# Swaps in a nanobody against toxin HicA

Target, toxin HicA from Bacillota: MGRDEKLYEKIKNNPKSVTFEEIDRLLVNVAGFTKRNGSRASHFFYKHEKLKDINGFVNIPYAKPIKSIYIKKAIKAFEEVMGL

Starting nanobody, numbered sequentially: QLQLQESGPGLVKPSETLSLTCTVSGGSVSSLRYAWGWIRQPPGKGLEWIGHIYSSGKTEYNPSLENRVTISVDTSKNQFSLKLSSVTAADTAVYYCARGRPNLLTPDSYYFDYRGQGTLVTVSS

Every structure and outcome here reflects a computed prediction of the interface rather than a laboratory measurement.

## Variant 1: S31->T, S55->K, S56->R, L105->W

Binder S31 and S55 grazed target E5 and L84, respectively. S56 hydrogen-bonded to the target's G83 backbone and rested on L84, while the L105 backbone hydrogen-bonded to target K50.

The variant ranked far lower than the starting design, which remained the baseline. It had no reliable pose. Losing the small serine at 56 may have mattered, but no swap was isolated.

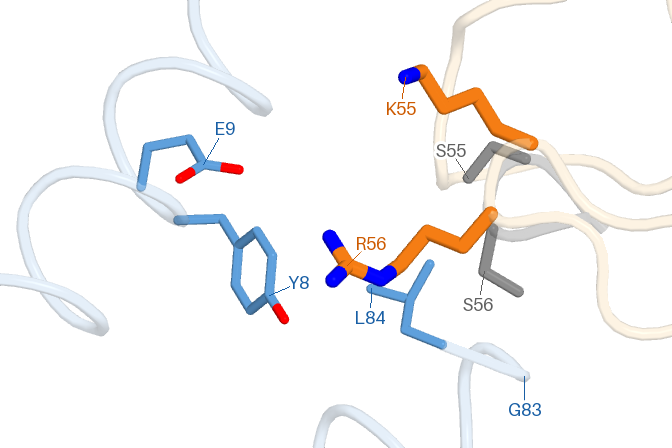
S56->R and S55->K overlaid on the baseline pose, with old side chains gray, new ones orange, and target Y8, G83 and L84 blue. In every panel, a dashed line is a polar contact in that particular model; some don't hold up in repeat predictions, and the text doesn't count them.

## Variant 2: L32->I

In the binder's CDR1, L32 lay against target D4, E5 and Y8, with a backbone hydrogen bond to E5.

The swap was predicted to be harmless, and the baseline stayed. Isoleucine kept the bond and traded target Y8 for V30, F78 and L84, suggesting that either aliphatic shape fitted.

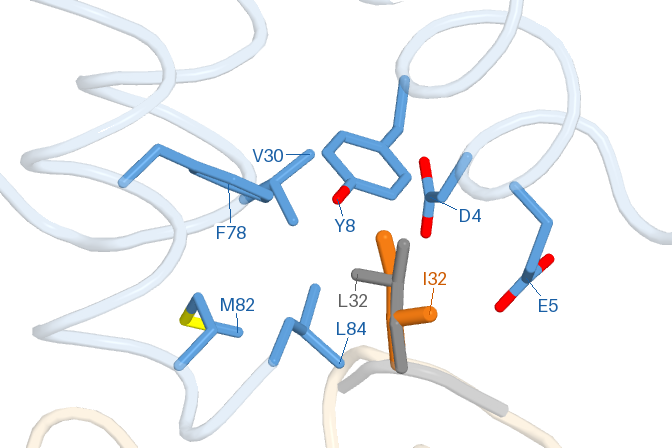
L32->I among target D4, E5, Y8, V30, F78 and L84.

## Variant 3: S30->N, S55->W, K58->N, N103->W

Binder S30 brushed target E5, while S55 and K58 skimmed the target's C-terminal end. In CDR3, N103 touched target A31 and hydrogen-bonded to its backbone.

This variant ranked about level with the baseline and was not kept. W55 reached target E5, Y8 and L84, and W103 left target A31 for H48, K50, V81 and M82. The added packing may only have offset the lost bond.

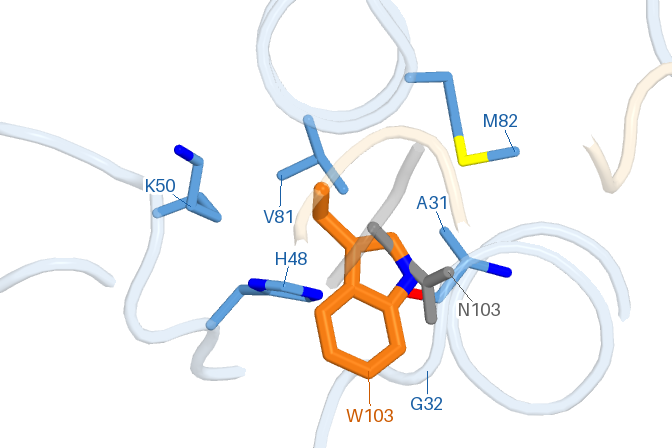
N103->W near target A31, H48, K50, V81 and M82.

## Variant 4: P102->A

Binder P102, in CDR3, rested on target M82 and hydrogen-bonded through its backbone to target K50.

The alanine variant ranked far higher and became the baseline. A102 made the same contacts, so these did not explain the gain. Proline's ring restricts the backbone, and removing it perhaps let the loop settle more comfortably.

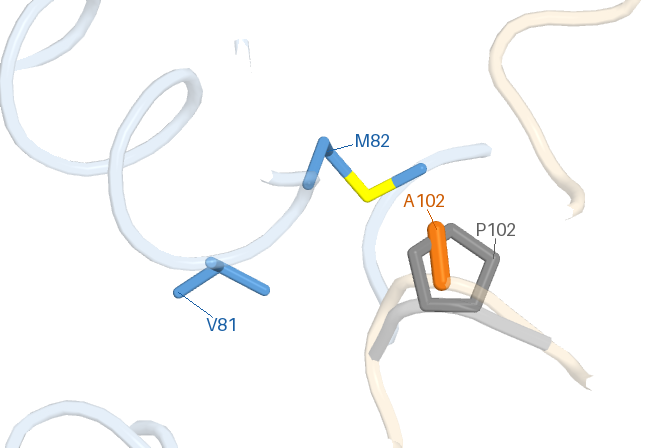
P102->A beside target V81 and M82.

## Variant 5: L32->R, R33->Y, Y54->L, A102->Y

Binder L32 sat against target D4, E5 and Y8, and R33 formed a salt bridge with target D4 and hydrogen bonds with N29. Y54 covered target M82 and G83, and A102 also met M82.

The result was expected to be a much weaker binder and could not be placed confidently. Changing charge or size at so many central positions probably disrupted the fit.

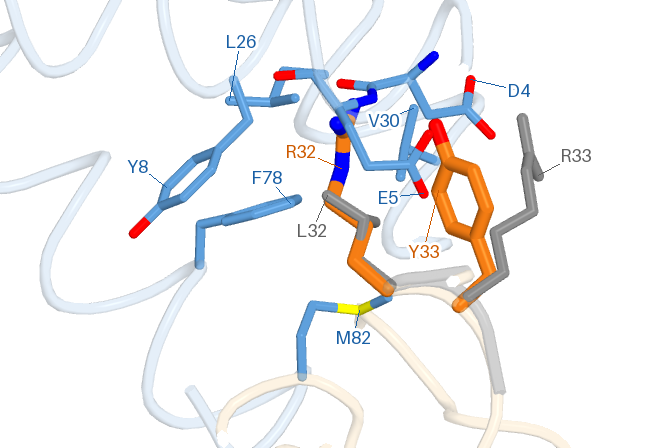
L32->R and R33->Y overlaid on the baseline pose near target D4, E5, Y8 and V30.

## Variant 6: S30->G, L32->F, S55->D, L105->T

Binder S30 and S55 lightly touched target E5 and L84, respectively. L32 leaned on the target helix carrying Y8, and the L105 backbone bonded to target K50.

By the score, this combination was far inferior. No dependable pose emerged, so contacts could not show which swap was responsible.

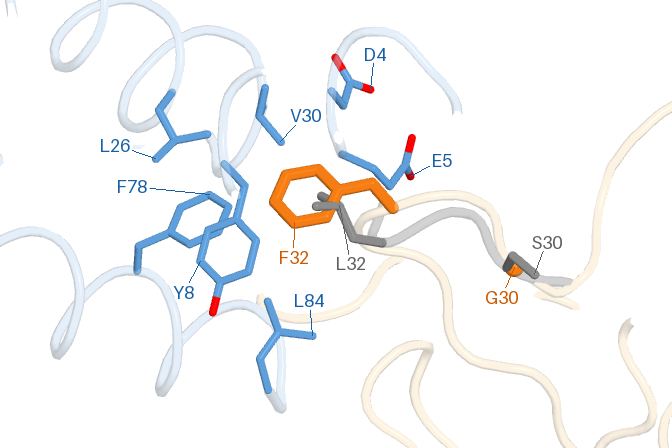
L32->F and S30->G overlaid on the baseline pose near target E5, Y8 and F78.

## Variant 7: R33->Y, S56->D, N103->Q, L105->I

Each old binder residue made a polar link: R33 to target D4 and N29, S56 to target G83, N103 to target A31, and the L105 backbone to target K50.

The variant ranked far worse, and its placement was uncertain. Removing a positive charge beside target D4 and adding a negative one near the hydrophobic L84 were both plausible costs.

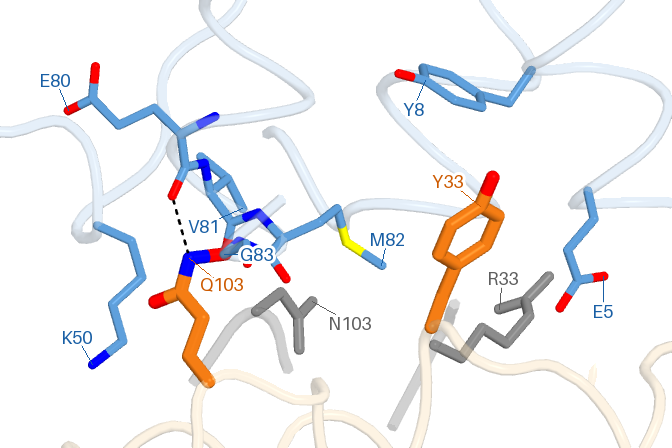
R33->Y and N103->Q with target E5, Y8, K50 and M82.

## Variant 8: S55->I

Binder S55, in CDR2, made only glancing contact with target L84.

The ranking hardly moved, and serine stayed. Isoleucine likewise just grazed L84, so its hydrophobic surface probably went unused.

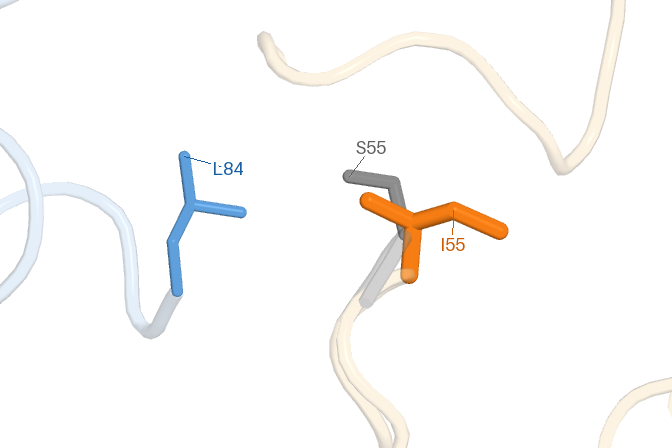
S55->I beside target L84.

## Variant 9: Y54->L, K58->Y, N103->F, L105->F

Binder Y54 lay over target M82 and G83, and K58 also met G83. N103 bonded to the target's A31 backbone, and the L105 backbone to target K50.

Together, the swaps were predicted to be very harmful. Without a trustworthy pose, the cause stayed open, though lost tyrosine packing or crowding by the new rings could have contributed.

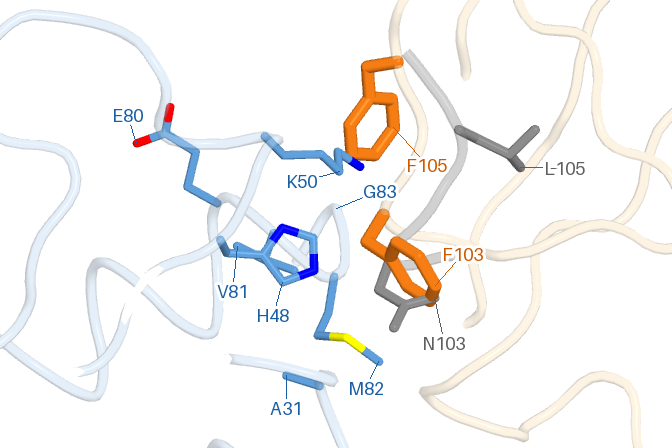
N103->F and L105->F overlaid on the baseline pose near target A31, H48 and K50.

## Variant 10: S30->G

Binder S30, in CDR1, scarcely reached target E5.

Glycine ranked neither better nor worse and was not adopted. Its contact stayed marginal, suggesting that the serine side chain contributed little. Binder R33 lost its packing against target D4 at no evident cost.

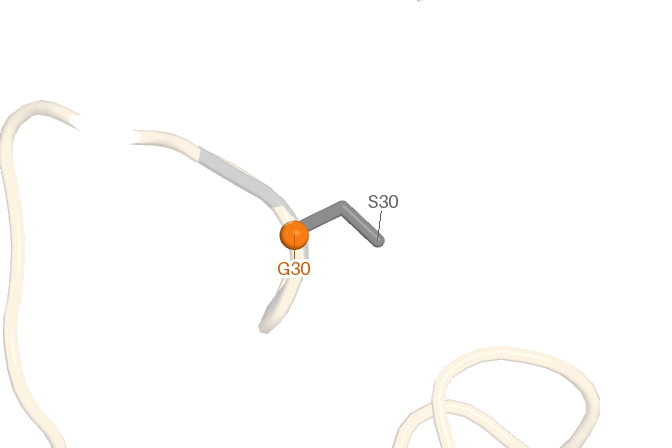
S30->G, with no target residue near enough to draw.

## Variant 11: S30->N, S31->Y, N103->F, L104->Y

Binder S30 and S31 skimmed target E5, L104 brushed target K50, and N103 bonded to the target's A31 backbone.

This variant ranked far lower. F103 lay against target V30, A31, G32 and M82 without that bond, Y104 found no lasting contact, and N30 and Y31 stayed peripheral. Binder Y54 gained a hydrogen bond to target K50, while R33 lost its bond to the target's N29 backbone. The combined losses may have mattered, since variant 3 had tolerated losing the A31 bond.

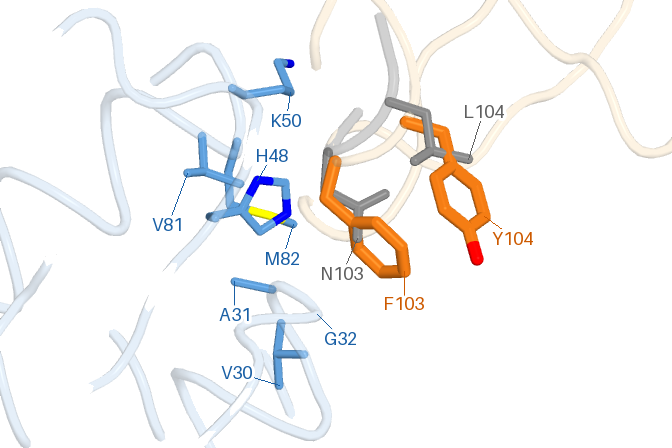
N103->F and L104->Y near target V30, A31, G32, K50 and M82.

## Variant 12: L32->F

Binder L32 nestled against target D4, E5 and Y8.

With phenylalanine, the nanobody was expected to be a weaker binder. The ring kept those contacts and added target V30, F78 and L84, while binder R33 lost its packing on D4. That loss had been harmless in variant 10, so the likelier reason was a ring too bulky for a site that accepted leucine and isoleucine.

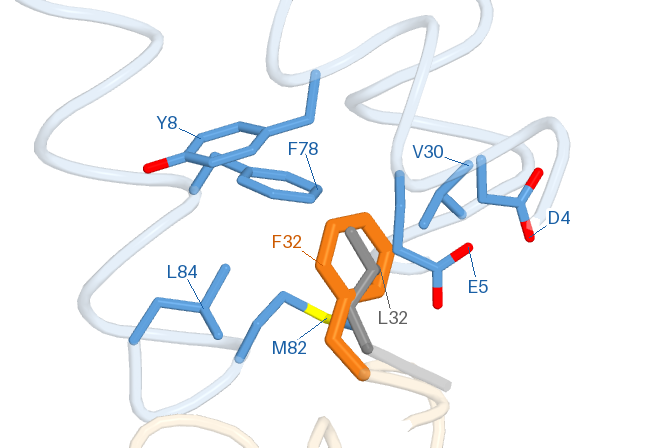
L32->F among target D4, E5, Y8, V30, F78 and L84.

## Variant 13: R33->T

Binder R33 lay along target D4 and V30, forming a salt bridge with D4 and hydrogen bonds with the side chain and backbone of N29.

Threonine ranked worse. It only brushed target D4, E5 and M82, apparently lacking the reach and charge to replace arginine's links.

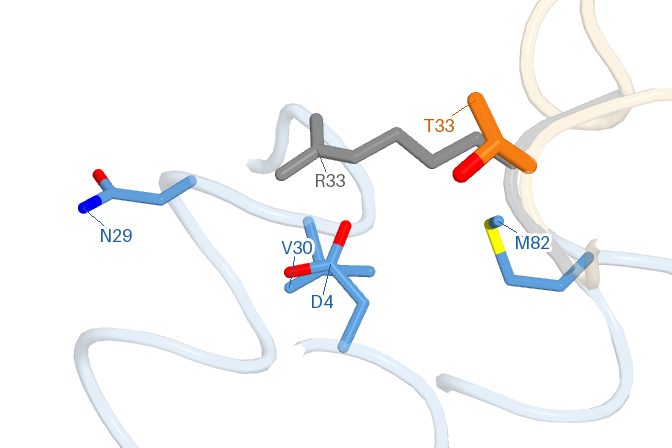
R33->T near target D4, N29, V30 and M82.

## Variant 14: N103->D

Binder N103 rested on target A31 and hydrogen-bonded to its backbone.

The swap was predicted to be harmless but was not carried forward. Aspartate still touched A31 but bonded to target H48 instead, and binder Y54 gained a bond to target K50. The new links probably compensated for the old one.

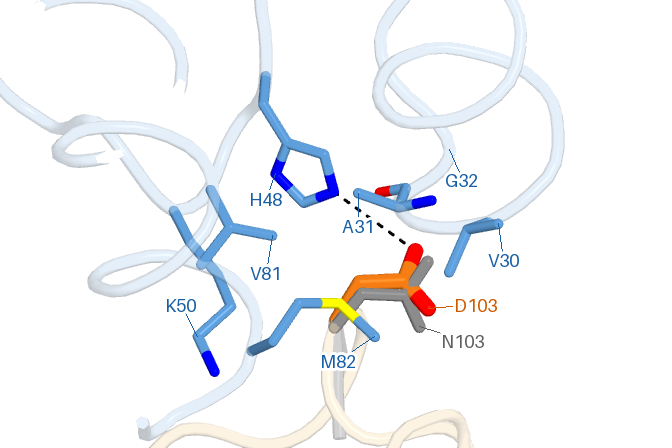
N103->D near target A31, H48 and K50.

## Variant 15: R101->P, A102->Q, N103->L, L105->I

Binder R101 had no lasting target contact. The A102 and L105 backbones bonded to target K50, A102 touched target M82, and N103 bonded to target A31.

The variant was far inferior by the score and had no convincing pose. A new proline and a longer side chain at 102 may have distorted CDR3, although neither was tested alone.

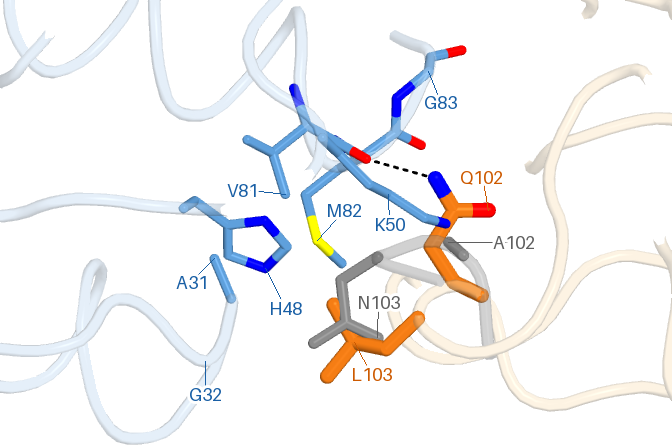
N103->L and A102->Q with target A31, H48, K50 and M82.

## Variant 16: L32->I, N103->H, D108->G, Y111->D

Binder L32 contacted target D4, E5 and Y8, and N103 bonded to the target's A31 backbone. D108 and Y111, in CDR3, had no persistent target contact.

This variant ranked higher and became the baseline. I32 kept leucine's contacts and added target F78 and L84. H103 kept the A31 bond, touched target G32 and H48, and hydrogen-bonded to H48. G108 and D111 still made no steady contact, and binder R33 lost its packing on target D4 and V30 but kept its polar links.

Histidine's polar ring may have helped by engaging both A31 and H48. However, only L32->I had been tried alone, with little effect on an earlier baseline, so the credit belonged to the combination.

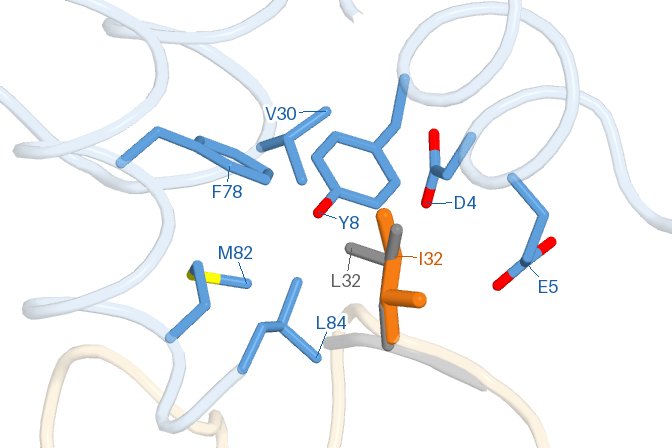
L32->I among target D4, E5, Y8, F78 and L84.

## The design with L32->I, P102->A, N103->H, D108->G and Y111->D

Variant 16 was the best overall, ranking far higher than the start, with a confidently predicted interface.

Final sequence: QLQLQESGPGLVKPSETLSLTCTVSGGSVSSIRYAWGWIRQPPGKGLEWIGHIYSSGKTEYNPSLENRVTISVDTSKNQFSLKLSSVTAADTAVYYCARGRAHLLTPGSYDFDYRGQGTLVTVSS

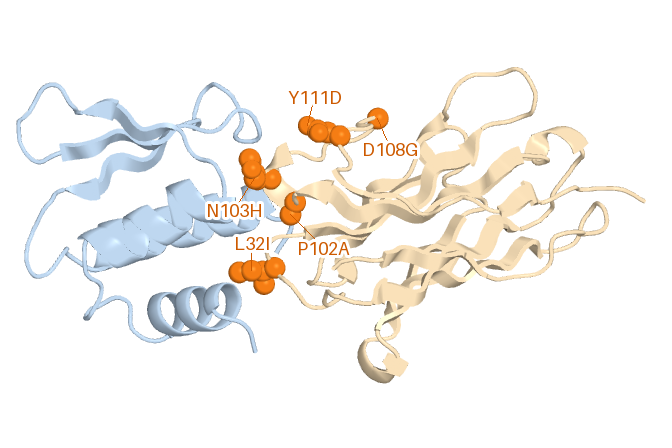
The whole complex, with the target pale blue, the binder pale orange, and side chains that differ from the start as orange spheres.

## What the predictions favored against HicA

In CDR1, the predictions favored leucine or isoleucine at binder position 32, against the target helix carrying D4, E5 and Y8. They also favored arginine at 33, long enough to reach target D4 and N29. In CDR2, Y54 and S56 held target M82, G83 and L84, though neither was swapped alone.

In CDR3, alanine in place of proline at 102 gave the only gain traced to a single swap. Position 103 accepted several side chains, and the best design had a histidine bonding to both target A31 and H48. The binder backbone at 102 and 105 engaged target K50.

The predictions argued against phenylalanine at 32 and a short, neutral threonine at 33, and most variants that changed several contact residues at once ranked far lower. Single swaps at the peripheral positions 30 and 55 offered little, and touching more target residues did not by itself make a design rank higher.